# Interface variants of a minibinder against an Rmf/CrpP family protein

The target is an Rmf/CrpP family protein from Streptosporangiaceae.

Target sequence: MGEMVSRVALGAARVAGQVSARAGKPITVCPYPAGPRRFAFVDGYLQERPPVVGTVVYDQGEEA

Starting binder sequence: DVAERILRLVRLIRENIDDEDEVVEIAFHAHWTLSQALNNSGSFSKRIISTIKRSRDLAKRLMAADKDEAIILIDEIEDNALLLRDIIREESQ

Co-folded model of the target and the binder:
């Protein structure tokens, strides 16, 4: 049985993503499991794109 | 080189495949890297831009994917990064 997700729930998830990005929190704070609300959270988060704060930098060319 | 950076990130994702949070963080970094490349794409061919855009979409989907879907998306990102590298090499002759 598929989970029913309303437009209101998707909007709330998108706002939560925007707020989290503005607060400088890592994207992993997303409380939603894989699915449409998580995608909405990610979409909102990416629109705000936090400055590089608390983000691990993987492509600086340093050998590890 | 954006293609090589993405390939390195794919390697890191696979090394951390069992850590969902780490995979999401690496995918976010990949998306950010590809977005920066598009912002600086004035000299890129349409083929390069199209390939970067597809890779960026795949990275976005990866951040919301379960593990089964993530494995598929990671392979697609790698394939697309290898294609991007080949296109860049071909066009830089």
């Amino acid at each position: 049985m598929g989970e029913m997700v309303s437009r209101v729930a998707l909007g709330a998830a998108r706002v939560a993503g925007q707020v989290s990005a503005r607060a400088g929190k890592p994207i992993t704070v997303c409380p939603y499991p894989a699915g449409p609300r998580r995608f909405a959270f990610v979409d909102g988060y990416l629109q705000e794109r936090p400055p590089v704060v608390g983000t691990v930098v993987y492509d600086q060319g340093e050998e590890a | 080189d954006v293609a090589e950076r993405i390939l390195r990130l794919v390697r890191l994702i696979r090394e951390n495949i069992d850590d969902e949070d780490e995979v999401v963080e690496i995918a976010f970094h990949a998306h950010w890297t590809l977005s920066q490349a598009l912002n600086n794409s004035g000299s890129f061919s349409k083929r390069i831009i199209s390939t970067i855009k597809r890779s960026r979409d795949l990275a976005k989907r990866l951040m919301a994917a379960d593990k089964d879907e993530a494995i598929i998306l990671i392979d697609e990102i790698e394939d697309n990064a290898l294609l991007l590298r080949d296109i860049i090499r071909e066009e830089s002759q």

All structures, and all judgments of whether a replacement strengthens, weakens or maintains binding, are computed rather than measured.

## Binder helix 3 and the adjoining loop

Step 1 makes the replacement K60Y in helix 3, which is predicted to destabilize the complex. Binder Lys60 lies against target Phe39 and Leu46 and forms a salt bridge with target Asp43. Tyrosine is bulkier and uncharged, so it probably suits this mixed surface less well, although the variant cannot be placed reliably on the target.

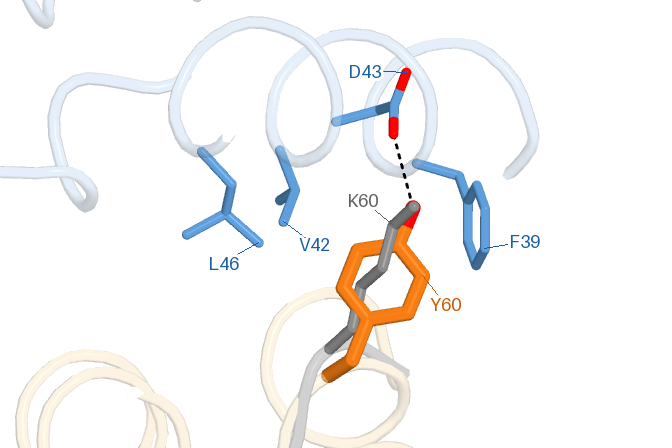
K60Y beside target Phe39, Val42, Asp43 and Leu46, with the old side chain in gray, the new one in orange and target residues in blue. Dashes in these pictures mark polar contacts in a single prediction; only those that persist from model to model count as bonds in the text.

Step 2, A65L in the loop after helix 3, ranks lower than the starting design. Binder Ala65 only grazes target Ala34. There may be too little room for leucine, but the variant yields no dependable binding geometry to confirm this.

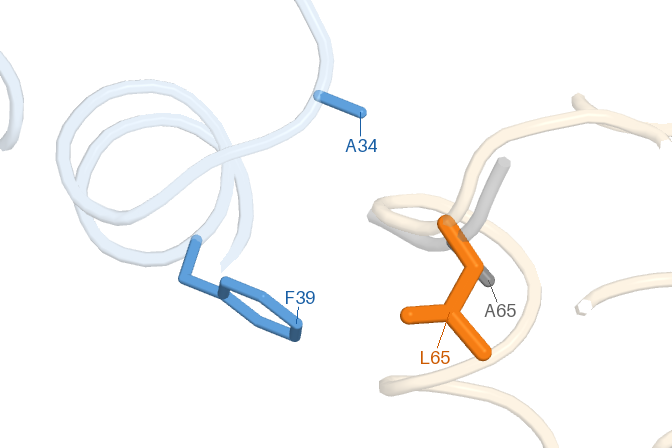
A65L near target Ala34 and Phe39.

Step 3 combines D21N in helix 2 with K60S, and computed binding goes down. Binder Asp21 rests against target Thr28, and a serine at position 60 would offer neither the charge nor the reach of lysine. The new contacts are uncertain, and the two effects cannot be separated. The starting design remains the best so far.

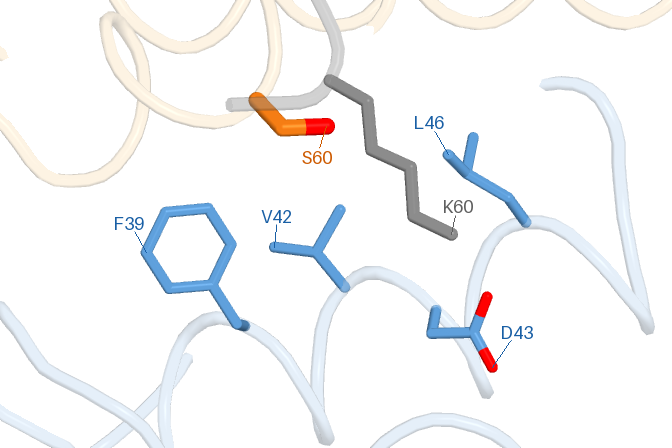
K60S beside target Phe39, Val42, Asp43 and Leu46.

## The periphery of the interface

Step 4 introduces L83E in helix 4 and leaves computed binding essentially unchanged. Neither side chain makes a persistent contact with the target. Elsewhere, binder Ile26 and His29 lose their packing against target Tyr58 and Asp59, respectively, at no evident cost. The replacement is not kept.

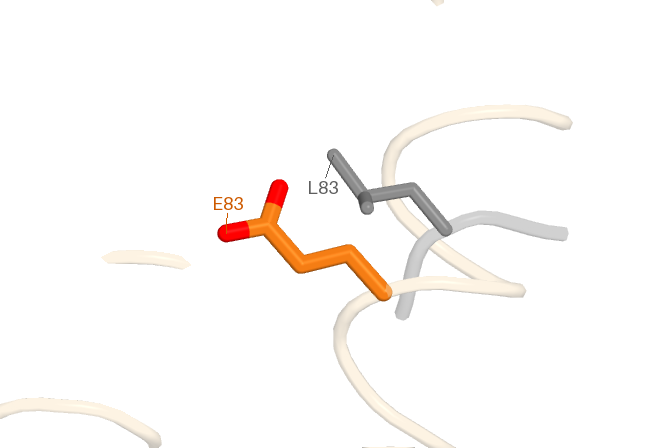
L83E, with no target residue close enough to be drawn.

Step 5, N39L in helix 2, is predicted to stabilize the complex. Binder Asn39 only brushes target Arg49, and the leucine has no consistent partner. However, binder Trp32 gains contact with target Pro51, while binder His29 loses its packing against target Asp59. The benefit may be indirect, since leucine favors a helical backbone more than asparagine does. N39L is carried forward.

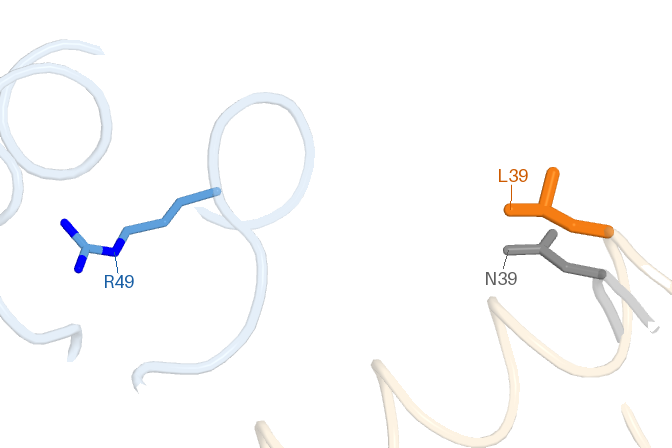
N39L near target Arg49.

## Contacts around target Phe39, Asp43 and Asp59

Step 6 pairs R5K in helix 1 with A64M in helix 3 and ranks far lower than the best design so far. Binder Arg5 forms a salt bridge with target Asp59, and binder Ala64 sits against target Arg38 and Phe39. Lysine keeps the charge but lacks arginine's broad hydrogen-bonding group, while methionine may crowd a close approach between helices. The variant has no reliable placement, and either replacement could be responsible.

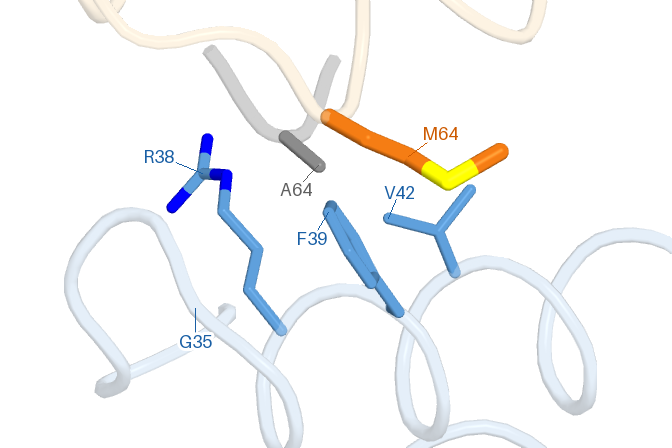
A64M among target Gly35, Arg38, Phe39 and Val42.

Step 7, V24I in helix 2 with K60E, gives a design that is less likely to bind, by the model. Binder Ile24 touches target Thr28 just as valine does. Binder Glu60 still lies against target Phe39 and Leu46, but it puts a negative charge beside target Asp43 where the salt bridge was. The backbone hydrogen bond from binder Met63 to target Arg38 also disappears. Repulsion is a plausible cause, although K60E is not tested alone.

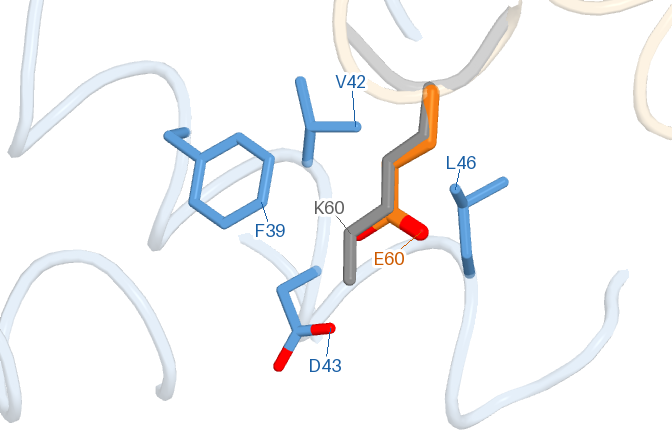
K60E beside target Phe39, Val42, Asp43 and Leu46.

In step 8, R5L and E22L together send computed binding sharply down. Leucine at binder position 5 cannot form the salt bridge with target Asp59, whereas binder Glu22, in helix 2, has only a marginal contact with target Tyr58 to lose. This suggests a role for the charge pair, but the replacements are confounded and the new interface is unresolved.

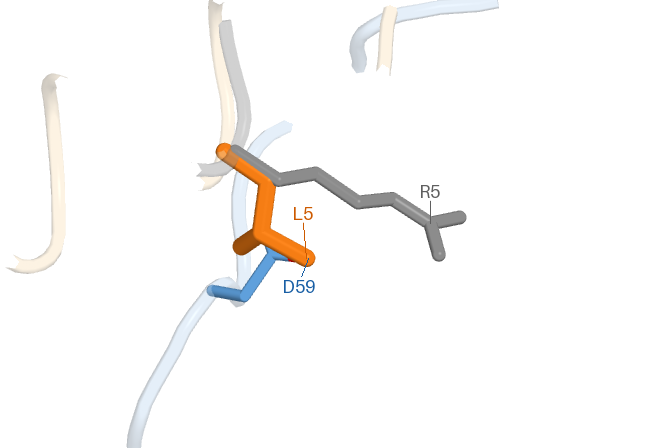
R5L near target Asp59, with the variant laid onto the earlier design's pose.

Step 9 combines A64M with the loop replacement D66A and is predicted to destabilize the complex greatly. Binder Asp66 barely reaches target Ala34, and no trustworthy arrangement emerges for the variant. Both designs containing Met64 fare badly, which is consistent with crowding at target Arg38 and Phe39, though each carries a second change.

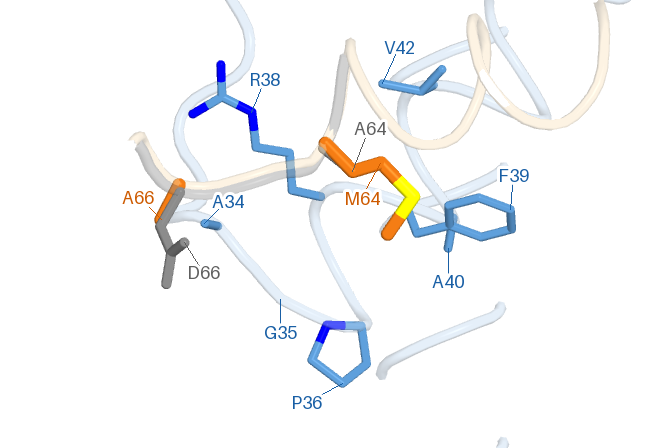
A64M and D66A near target Ala34, Arg38, Phe39 and Val42, with the variant laid onto the earlier design's pose.

Step 10 makes K60R alone, and the design ranks far lower. Arginine could in principle still pair with target Asp43, yet the model finds no convincing way to seat the binder. Positive charge therefore appears insufficient. The slimmer lysine may fit beside target Phe39 and Leu46 in a way that arginine cannot.

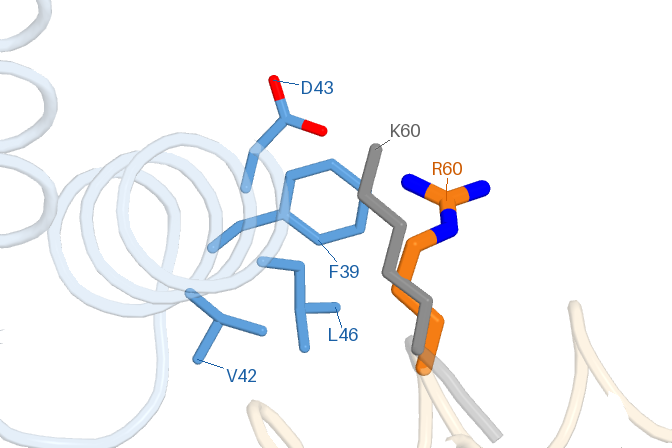
K60R beside target Phe39, Val42, Asp43 and Leu46.

Step 11, E22L with K60H, makes the design much less likely to bind, by the model. Histidine is shorter than lysine and mostly neutral, so it is a doubtful partner for target Asp43, while Leu22 removes a polar group near target Tyr58. The resulting contacts cannot be assigned, and neither replacement is isolated. The best design so far still carries only N39L.

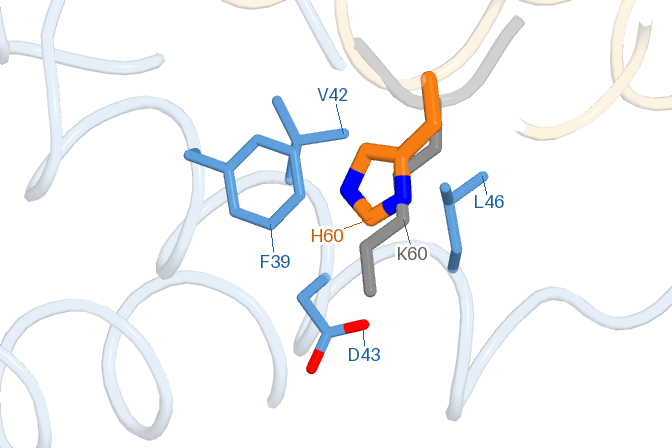
K60H beside target Phe39, Val42, Asp43 and Leu46.

## Binder helix 2, from target Ile27 to the Pro51 loop

Step 12 introduces V24M and W32Q, both in helix 2, and computed binding goes up sharply. Whereas binder Val24 meets only target Thr28, the longer, flexible methionine also reaches target Ile27 and Arg38. At binder position 32, tryptophan's packing against target Pro50 and Pro51 gives way to a hydrogen bond from glutamine to the backbone of target Arg49. Binder Leu12 loses contact with target Tyr58. The wider packing, the new hydrogen bond or both may explain the gain, and both replacements are kept.

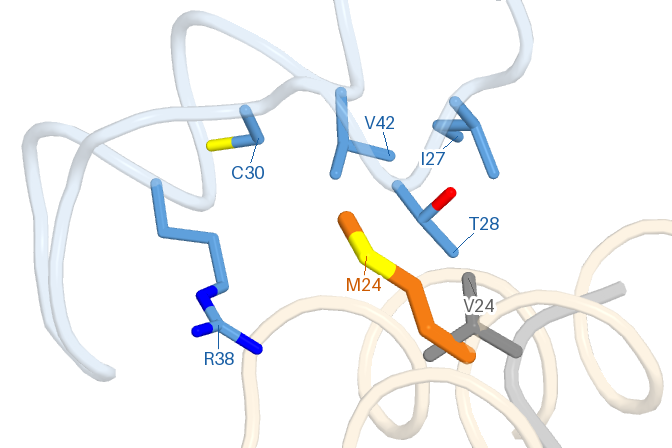
V24M among target Ile27, Thr28, Cys30, Arg38 and Val42.

Step 13, D1S at the N terminus with Q36Y in helix 2, ranks higher than the best design so far. Binder residue 1 has no lasting target contact in either form. Binder Gln36 hydrogen-bonds to the backbone of target Val52 and Thr55, whereas tyrosine lies against target Pro51, Val52 and Val53. The salt bridge between binder Arg5 and target Asp59 also reappears. An aromatic ring plausibly suits this nonpolar stretch of loop, though D1S may contribute. Both replacements are carried forward.

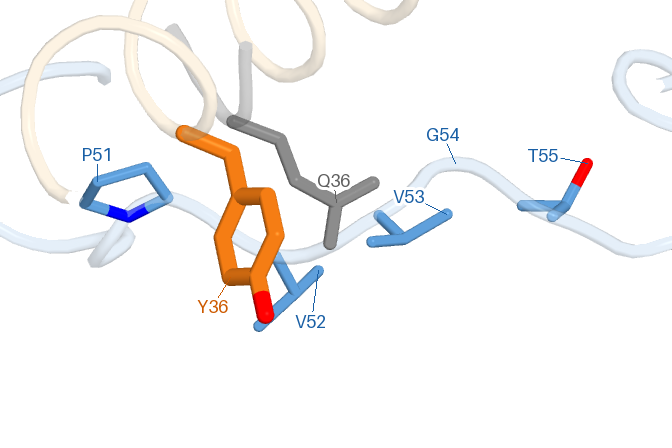
Q36Y along target Pro51, Val52, Val53, Gly54 and Thr55.

## Contacts around target Thr28 and Arg38

Step 14 pairs S1K with D21N and is predicted to destabilize the complex strongly. Binder residue 1 still has no steady partner, and binder Asn21 meets target Thr28 as aspartate does, so the contacts do not explain the result. Both replacements make the binder more positive, which might matter at longer range.

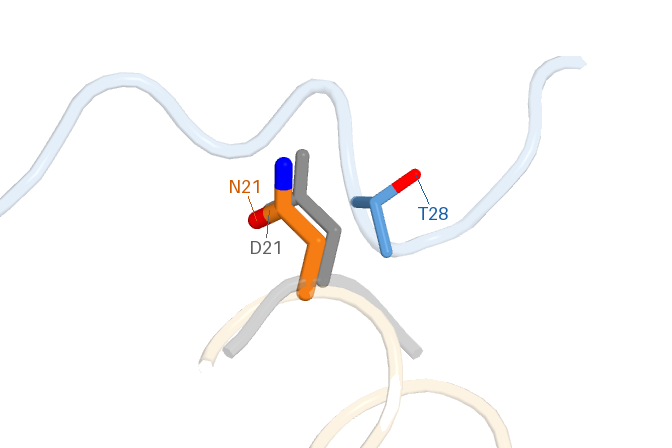
D21N next to target Thr28.

With step 15, A64V in helix 3, computed binding goes down steeply. Valine retains alanine's contacts with target Arg38 and Phe39 and adds target Val42, but the binder shifts and its His29 no longer lies against target Tyr58. The branched side chain seems to act as a wedge, gaining a local contact at the expense of the overall fit. This agrees with the Met64 variants.

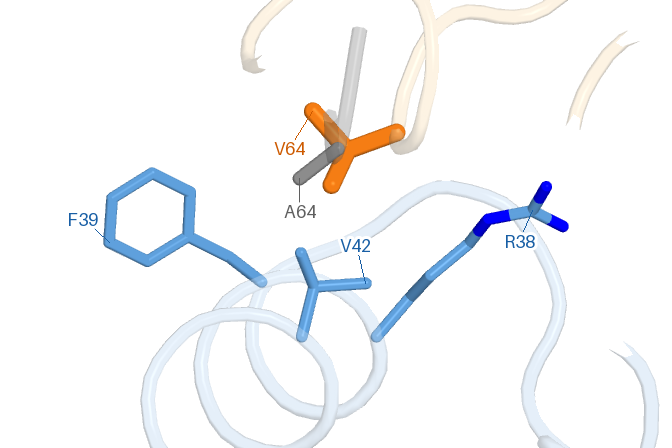
A64V against target Arg38, Phe39 and Val42.

Step 16, M24K with E25D in helix 2, ranks far lower. Binder Lys24 gives up methionine's packing and brings a positive charge close to target Arg38. Binder Glu25 rests on target Thr28, but the shorter aspartate only skims target Pro26 and Ile27. Target Ile27 now contacts binder Met63 instead of binder Phe28, and Met63 loses its backbone hydrogen bond to target Arg38. Repulsion and lost packing may both contribute, in unknown proportions.

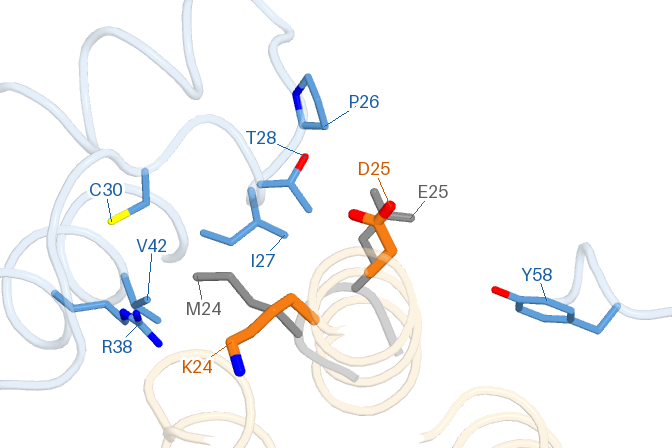
M24K and E25D near target Pro26, Ile27, Thr28 and Arg38.

## The interface as a whole

The best design overall is that of step 13, which carries D1S, V24M, W32Q, Q36Y and N39L. It ranks far higher than the starting design, and its interface is predicted with confidence.

Final binder sequence: SVAERILRLVRLIRENIDDEDEVMEIAFHAHQTLSYALLNSGSFSKRIISTIKRSRDLAKRLMAADKDEAIILIDEIEDNALLLRDIIREESQ

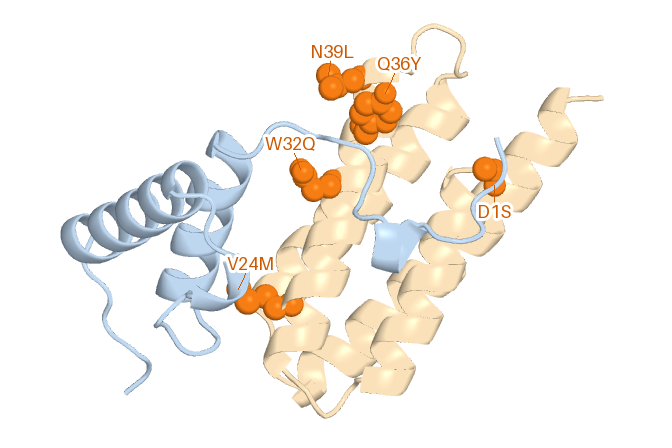
The final complex, with the target in pale blue, the binder in pale orange and side chains that differ from the start as orange spheres.

The predictions favor a binder whose helix 2 offers broad nonpolar contact. Met24 meets target Ile27, Thr28 and Arg38, Phe28 meets target Ile27, Tyr45, Leu46 and Arg49, and Tyr36 covers target Pro51 to Val53. In the final model, binder Leu39 also reaches target Pro51, while the polar Gln32 and His29 hydrogen-bond to the target backbone at Pro50 and Thr55, respectively. The support for Met24, Gln32 and Tyr36 comes from paired replacements.

On helix 3, the predictions favor lysine at position 60 opposite target Asp43, and a side chain as small as alanine at position 64, with Met63 lying against target Val42 and Leu46. Binder Arg5 and Glu20 supply complementary charges for target Asp59 and Arg38, and the aliphatic Leu9, Leu12 and Ile26 gather around target Tyr58.

The predictions disfavor added bulk at binder positions 64 and 65 and every tested substitute for Lys60, including arginine. With less certainty, they also argue against replacing binder Arg5 or Asp21 and against placing a like charge beside target Arg38 or Asp43.